Interviewer: Which surface does this nanobody cover on its target, the bacterial addiction module toxin RelE?

The target sequence is: MTYRILYTEEAARRIGKLDKAVKERVGKAIKKLSEQPELGKRLTGLLSDRWSYRVGDWRILYKVKKNEVLILILTVGHRREVYDL

The starting nanobody is: EVQLVESGGGLVQAGGSLRLFCAASGFTLSSYDVAWLRQAPGKRREWVAYIFSDGHTVYADSVRDRFTISRDNAKNTVSLQMNSLKPEDTAIYFCAAQRPPPDSTSFFLFQFDHWGQGTQVTVSS

Computed backbone of the complex, before any changes:
């Protein structure tokens, strides 16, 4: 089952600023998540659907909306630049 | 001329309901994804509800189970039923339309082709 991907404005802006090689790797990771949303690490309890997926030194923060069969990409950030992720 | 026009806004007491409408002219809305977004004074605009061209829907957590987005392709409209309204729902509500991207990983909440002018919703306590 393949989930749809919806990007927030913040996620779109940050992805747009990535260099080509990183953007391609992030894109491939998001495609993997669309097929297997639970490949990431859940950040909060069962009432929260927030997840993090690591791509090298980068993290993809997302929500899984099972009822809608959708992944909401919240942001993408470099590990060393975002200390609270 | 291509237009989206919102209607149905107004003043309502907390716990009440309103139905917003978004009517398109100059283009066929059925081939578009449509979102409702809102902006409260002094805050960033946020998405509220999204309906894909194939009818799938998704909601922001803050409005889930209270708001329902629907499309009526015969009338070239999209509507937002808002139930159990709260004072924090007070905002200008915008409808916006975008073409479905050729790649399903390209959907973006703020890259809409057409925007309405907005309609005010005020929820009093």
């Amino acid at each position: 089952m393949t989930y749809r991907i919806l990007y927030t404005e913040e996620a779109a802006r940050r992805i747009g600023k990535l260099d080509k090689a990183v953007k391609e790797r992030v894109g491939k990771a998001i495609k993997k998540l669309s097929e297997q949303p639970e490949l990431g690490k859940r950040l909060t309890g069962l009432l929260s659907d927030r997840w993090s997926y690591r791509v090298g030194d980068w993290r993809i923060l997302y929500k899984v909306k099972k009822n809608e069969v959708l992944i909401l990409i919240l942001t993408v950030g470099h590990r060393r630049e975002v200390y609270d992720l | 001329e291509v237009q989206l026009v919102e209607s149905g806004g107004g003043l309502v007491q907390a716990g009440g309901s309103l139905r917003l409408f978004c009517a398109a002219s100059g283009f066929t809305l059925s081939s578009y994804d449509v979102a409702w977004l809102r902006q409260a004074p002094g805050k960033r605009r946020e998405w509220v509800a999204y309906i894909f061209s194939d009818g799938h829907t998704v909601y922001a957590d803050s409005v889930r189970d209270r708001f329902t987005i629907s499309r009526d392709n015969a009338k070239n409209t999209v509507s937002l039923q808002m139930n159990s309204l709260k004072p924090e729902d007070t905002a200008i509500y915008f409808c916006a339309a975008q073409r479905p991207p050729p790649d399903s990983t390209s959907f973006f909440l703020f890259q809409f082709d057409h925007w309405g002018q907005g309609t005010q919703v005020t929820v009093s306590s």

Designer: It covers a patch of beta sheet and the beginning of a neighboring helix. With each chain numbered sequentially, CDR3 lies along the target strand around L6 and Y7, while CDR2 meets target R4, K65, E68 and L70. Every structure here is computed, and all statements about binding are inferred from those models, without measurement.

Interviewer: What does S104R do in CDR3, where the serine grazes target I5?

Designer: It is predicted to impair binding, so the start remains the incumbent, our best design so far. The variant cannot be placed reliably. Perhaps a long, charged side chain suits this part of the loop poorly.

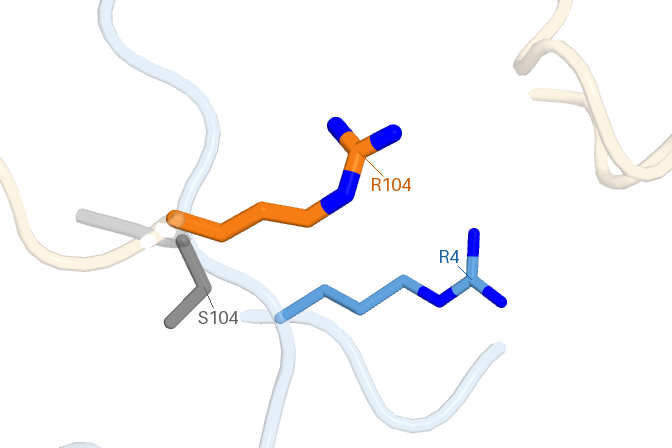
S104R is shown near target R4, with old side chains gray, new ones orange and target residues blue in all close-ups. Each close-up shows one of several predicted models, with close polar atoms joined by dashes; the discussion ignores those that don't recur across predictions.

Interviewer: And F110G, removing a CDR3 ring that rests against target E9?

Designer: Predicted affinity rises, and this becomes the incumbent. G110 hardly reaches E9. Binder W47 and F107 gain packing on target L72 and R4, respectively, although binder Y50 leaves target L6 and binder R44 approaches the like-charged target R13. Removing the ring may let the interface settle differently.

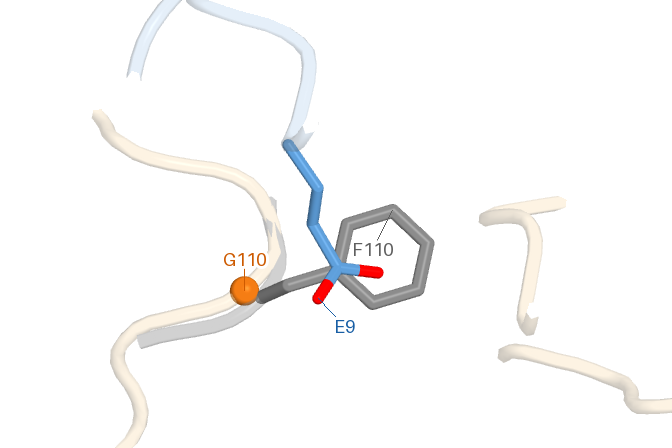
F110G is shown beside target E9.

Interviewer: Binder S104 now brushes target R4. How does S104G fare?

Designer: The design is predicted to bind better, and the mutation is kept. Glycine makes the same marginal contact, so the explanation may lie in its greater backbone freedom.

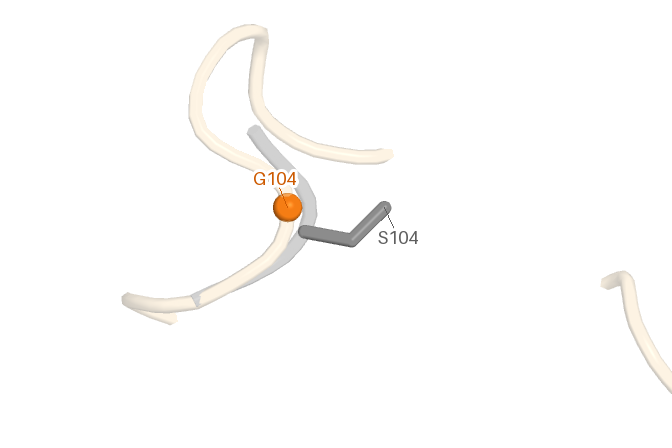
S104G is shown with no target residue close enough to draw.

Interviewer: What about D54Q in CDR2, where the aspartate forms a salt bridge with target R4?

Designer: Predicted affinity falls sharply. Neutral glutamine scarcely meets R4, so the charge pairing seems to be lost with nothing in its place.

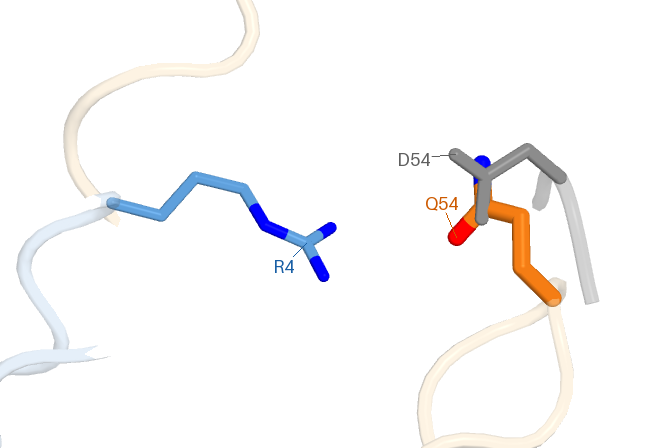
D54Q is shown beside target R4.

Interviewer: In CDR3, F107 lies against target R4 and L6 and makes backbone hydrogen bonds with I5 and Y7. What follows from F107Y?

Designer: It is expected to help, and joins F110G/S104G in the incumbent. Tyrosine keeps the same packing and backbone bonds, so the contacts do not explain why its hydroxyl is favored.

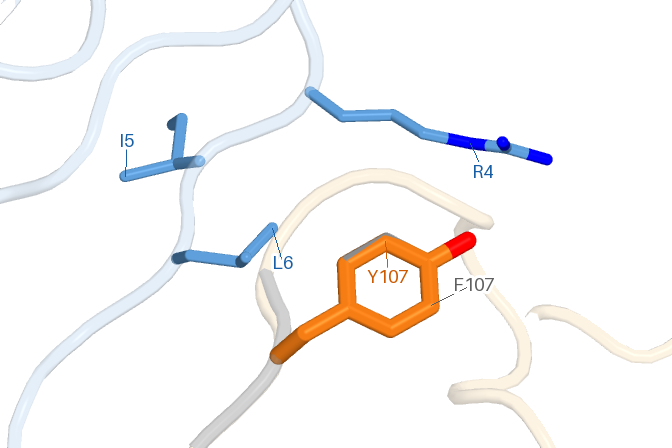
F107Y is shown with target R4, I5 and L6.

Interviewer: Nearby, binder L109 nestles against target L6, Y7 and T8, bonding to the Y7 backbone. What about L109D?

Designer: That design is predicted to bind far worse, and has no dependable bound arrangement. A short, charged side chain probably cannot replace leucine's nonpolar packing, and stripping water from it is costly.

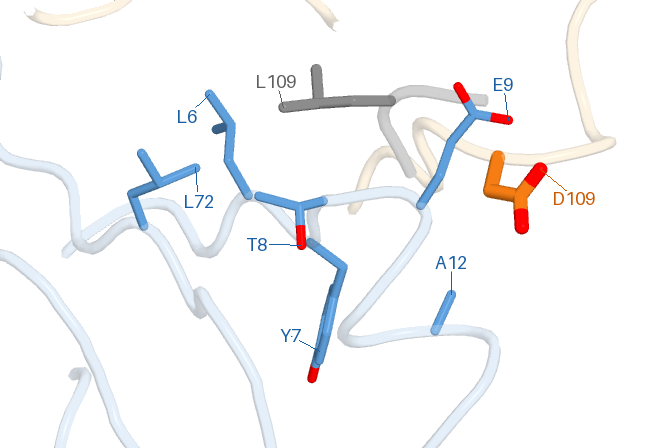
L109D is laid onto the earlier design's pose, with target L6, Y7, T8, E9, A12 and L72.

Interviewer: And S106M, at a CDR3 serine that only skims target I5 and Y7?

Designer: It is expected to hurt badly, even though methionine packs against Y7. The contacts offer no clear cause, but the larger side chain might disturb the loop's shape.

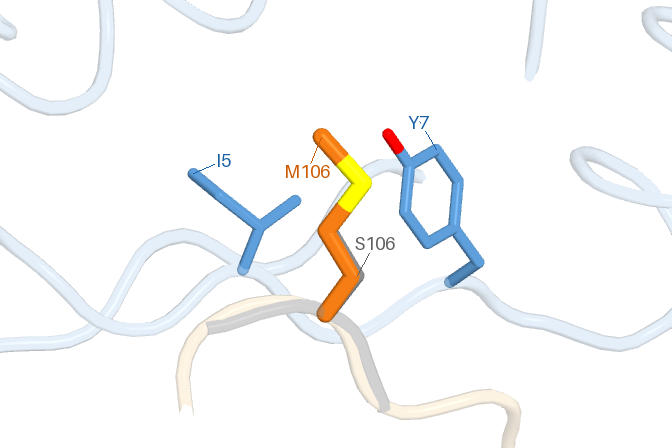
S106M is shown with target I5 and Y7.

Interviewer: Y107L replaces the binder tyrosine that covers target R4 and L6 and pairs with the backbone of I5 and Y7. What happens?

Designer: Predicted affinity drops steeply, so tyrosine stays. The variant's placement is uncertain. A broad aromatic ring may support this backbone pairing in a way that branched leucine cannot.

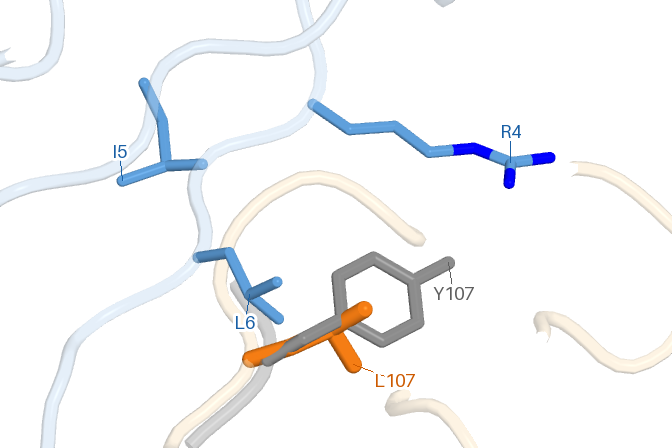
Y107L is shown with target R4, I5 and L6.

Interviewer: How about D54F, again at the aspartate paired with target R4?

Designer: Predicted binding is about unchanged, and the incumbent keeps D54. Phenylalanine packs against R4. Aromatic rings can interact favorably with arginine's flat, charged end, which may offset the lost salt bridge.

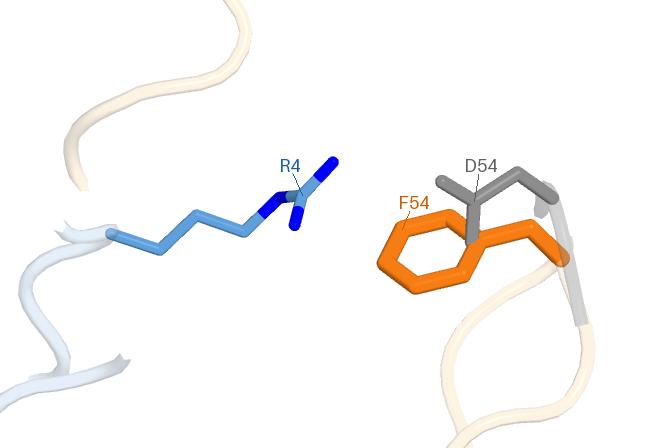
D54F is shown beside target R4.

Interviewer: Binder G110 has little contact with target E9. What does G110K do?

Designer: It is predicted to impair binding. Lysine lies against E9, binder W47 and Y50 gain contact with target L6, and binder V58 reaches target E68, while binder F52 loses L6. Since phenylalanine also trails glycine, bulk here may shift the interface unfavorably, even with a complementary charge.

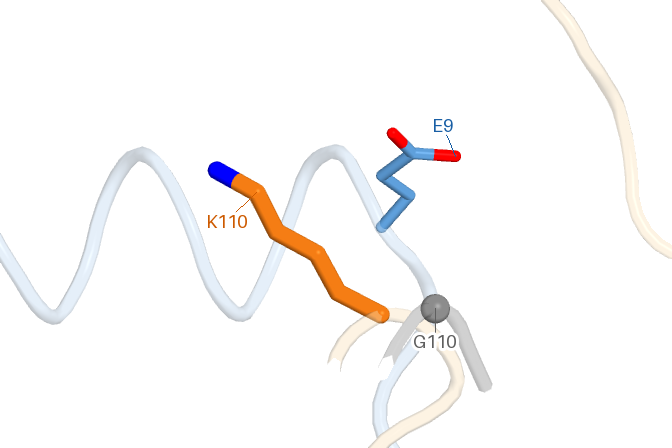
G110K is shown beside target E9.

Interviewer: And H56M in CDR2, where histidine just brushes target R4?

Designer: Predicted affinity holds roughly level, so H56 stays. Methionine rests against target E68, but a nonpolar contact with that charged residue apparently adds little.

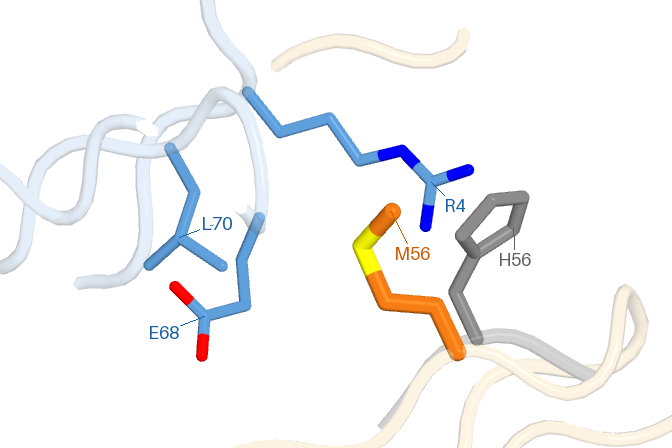
H56M is shown with target R4, E68 and L70.

Interviewer: Also in CDR2, V58 sits against target K65 and L70. What comes of V58Y?

Designer: The design is predicted to bind worse. Tyrosine keeps those partners and adds target L6 and E68, but binder W47 loses target L72 and binder F52 loses L70. The ring may gain its contacts at its neighbors' expense.

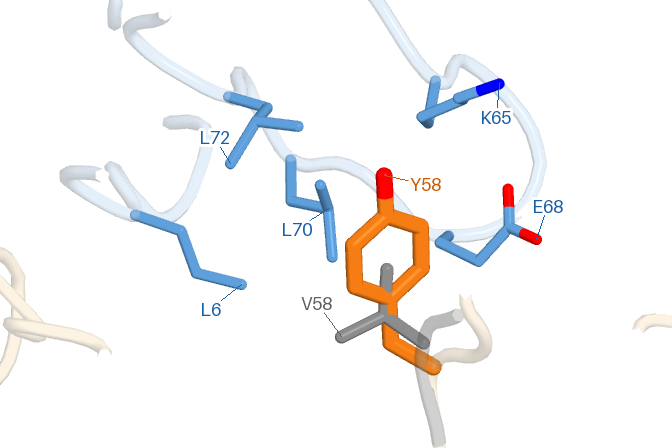
V58Y is shown with target L6, K65, E68, L70 and L72.

Interviewer: What about S106V, at the serine lightly touching target I5 and Y7?

Designer: There is a large fall in predicted affinity. Like methionine, valine packs on Y7. That both fare poorly suggests the loop depends on serine's small size or polarity.

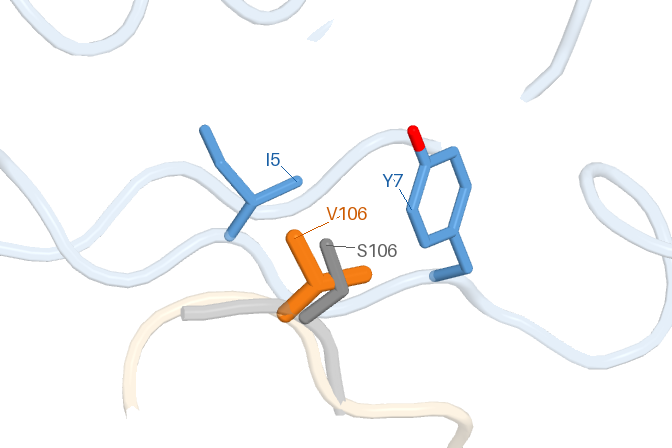
S106V is shown with target I5 and Y7.

Interviewer: And V58M, putting a flexible chain where valine meets target K65 and L70?

Designer: This mutation is expected to hurt. Methionine retains those contacts and reaches target L72, but the salt bridge from framework R44 to target E10, present in the incumbent, disappears. As with tyrosine, extra bulk may nudge the binder out of position.

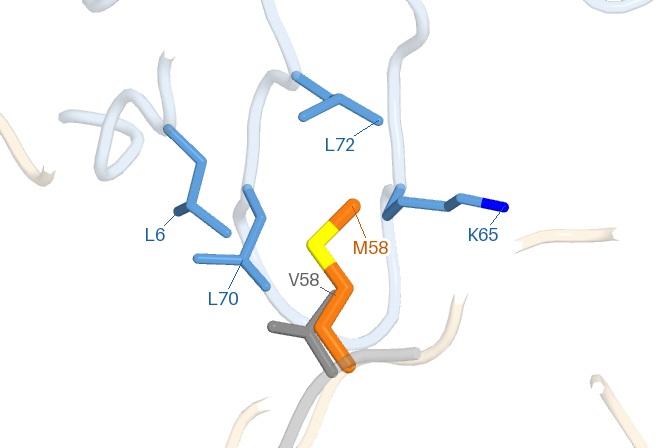
V58M is shown with target L6, K65, L70 and L72.

Interviewer: How does L109F fare, given the leucine's packing on target L6, Y7 and T8 and its backbone bond to Y7?

Designer: It is predicted to bind far worse. Phenylalanine preserves all those contacts, so they leave the result unexplained. Taken with aspartate, it suggests that the site selects for leucine's shape as well as its nonpolar character.

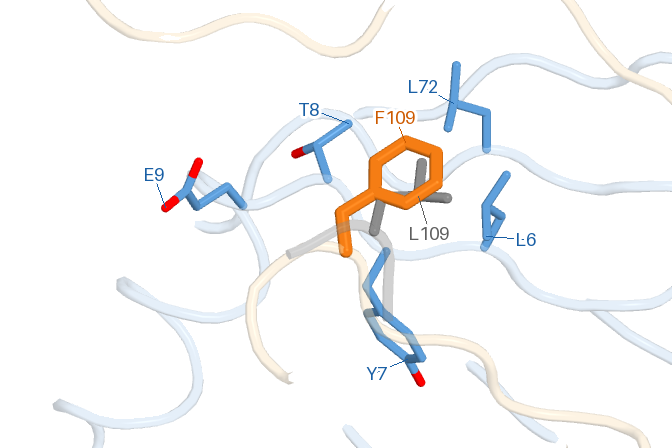
L109F is shown with target L6, Y7, T8, E9 and L72.

Interviewer: What about D54Y, replacing the aspartate that bridges to target R4?

Designer: Predicted affinity falls. Tyrosine makes only glancing contact with R4, binder F52 loses target R4 and L6, and binder R44 loses its bridge to target E10. Unlike phenylalanine, this ring seems not to find compensating packing.

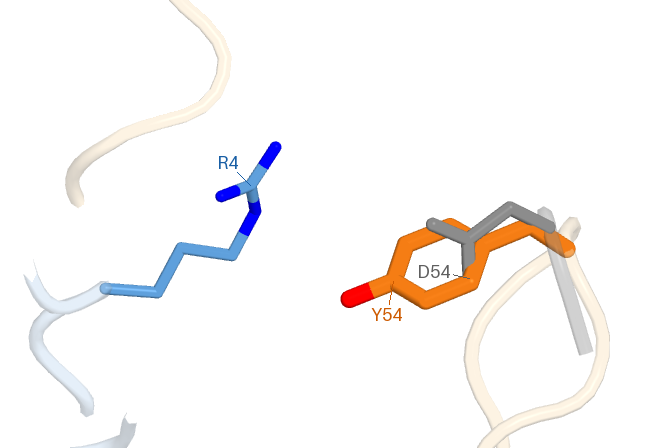
D54Y is shown beside target R4.

Interviewer: Which design comes out best overall?

Designer: The incumbent, S104G/F107Y/F110G, which has a confidently modelled interface and is predicted to bind far better than the start.

Its sequence is: EVQLVESGGGLVQAGGSLRLFCAASGFTLSSYDVAWLRQAPGKRREWVAYIFSDGHTVYADSVRDRFTISRDNAKNTVSLQMNSLKPEDTAIYFCAAQRPPPDGTSYFLGQFDHWGQGTQVTVSS

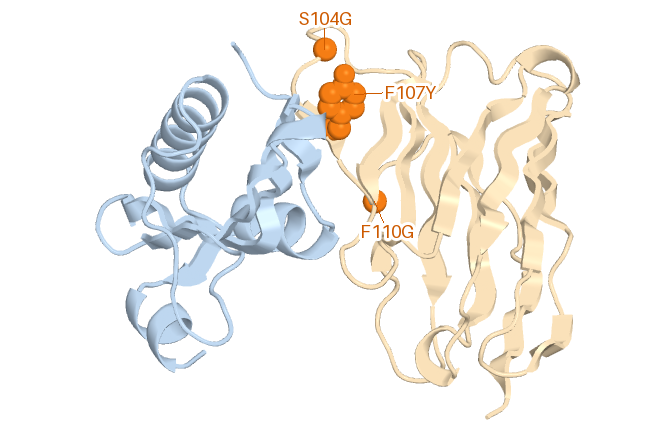
The whole final complex is shown with the target pale blue, the binder pale orange and the S104G/F107Y/F110G changes as orange spheres.

Interviewer: So what does this target want from a binder?

Designer: The predictions favor a CDR3 that pairs with the target strand, using the backbones of binder T105, Y107 and L109 to bond with target I5 and Y7, while binder F108 packs on Y7. They prefer an aromatic ring at 107, especially tyrosine, and leucine at 109. Around those anchors they favor small residues: glycine at 104 and 110, and serine at 106.

In CDR2, F52 covers target R4, L6 and L70, and compact valine is preferred at 58. Position 54 does best when it engages target R4, through either aspartate's charge or phenylalanine's ring. The modelled framework contributes too, though no mutation tests it: binder W47 packs on target L72, and salt bridges join binder R44 to target E10, binder R45 to target E9, and binder D61 to target K63 and K65.

The predictions argue against glutamine or tyrosine at binder position 54, leucine at 107, aspartate or phenylalanine at 109, and added bulk at 58, 104, 106 or 110, even where a larger side chain touches more of the target.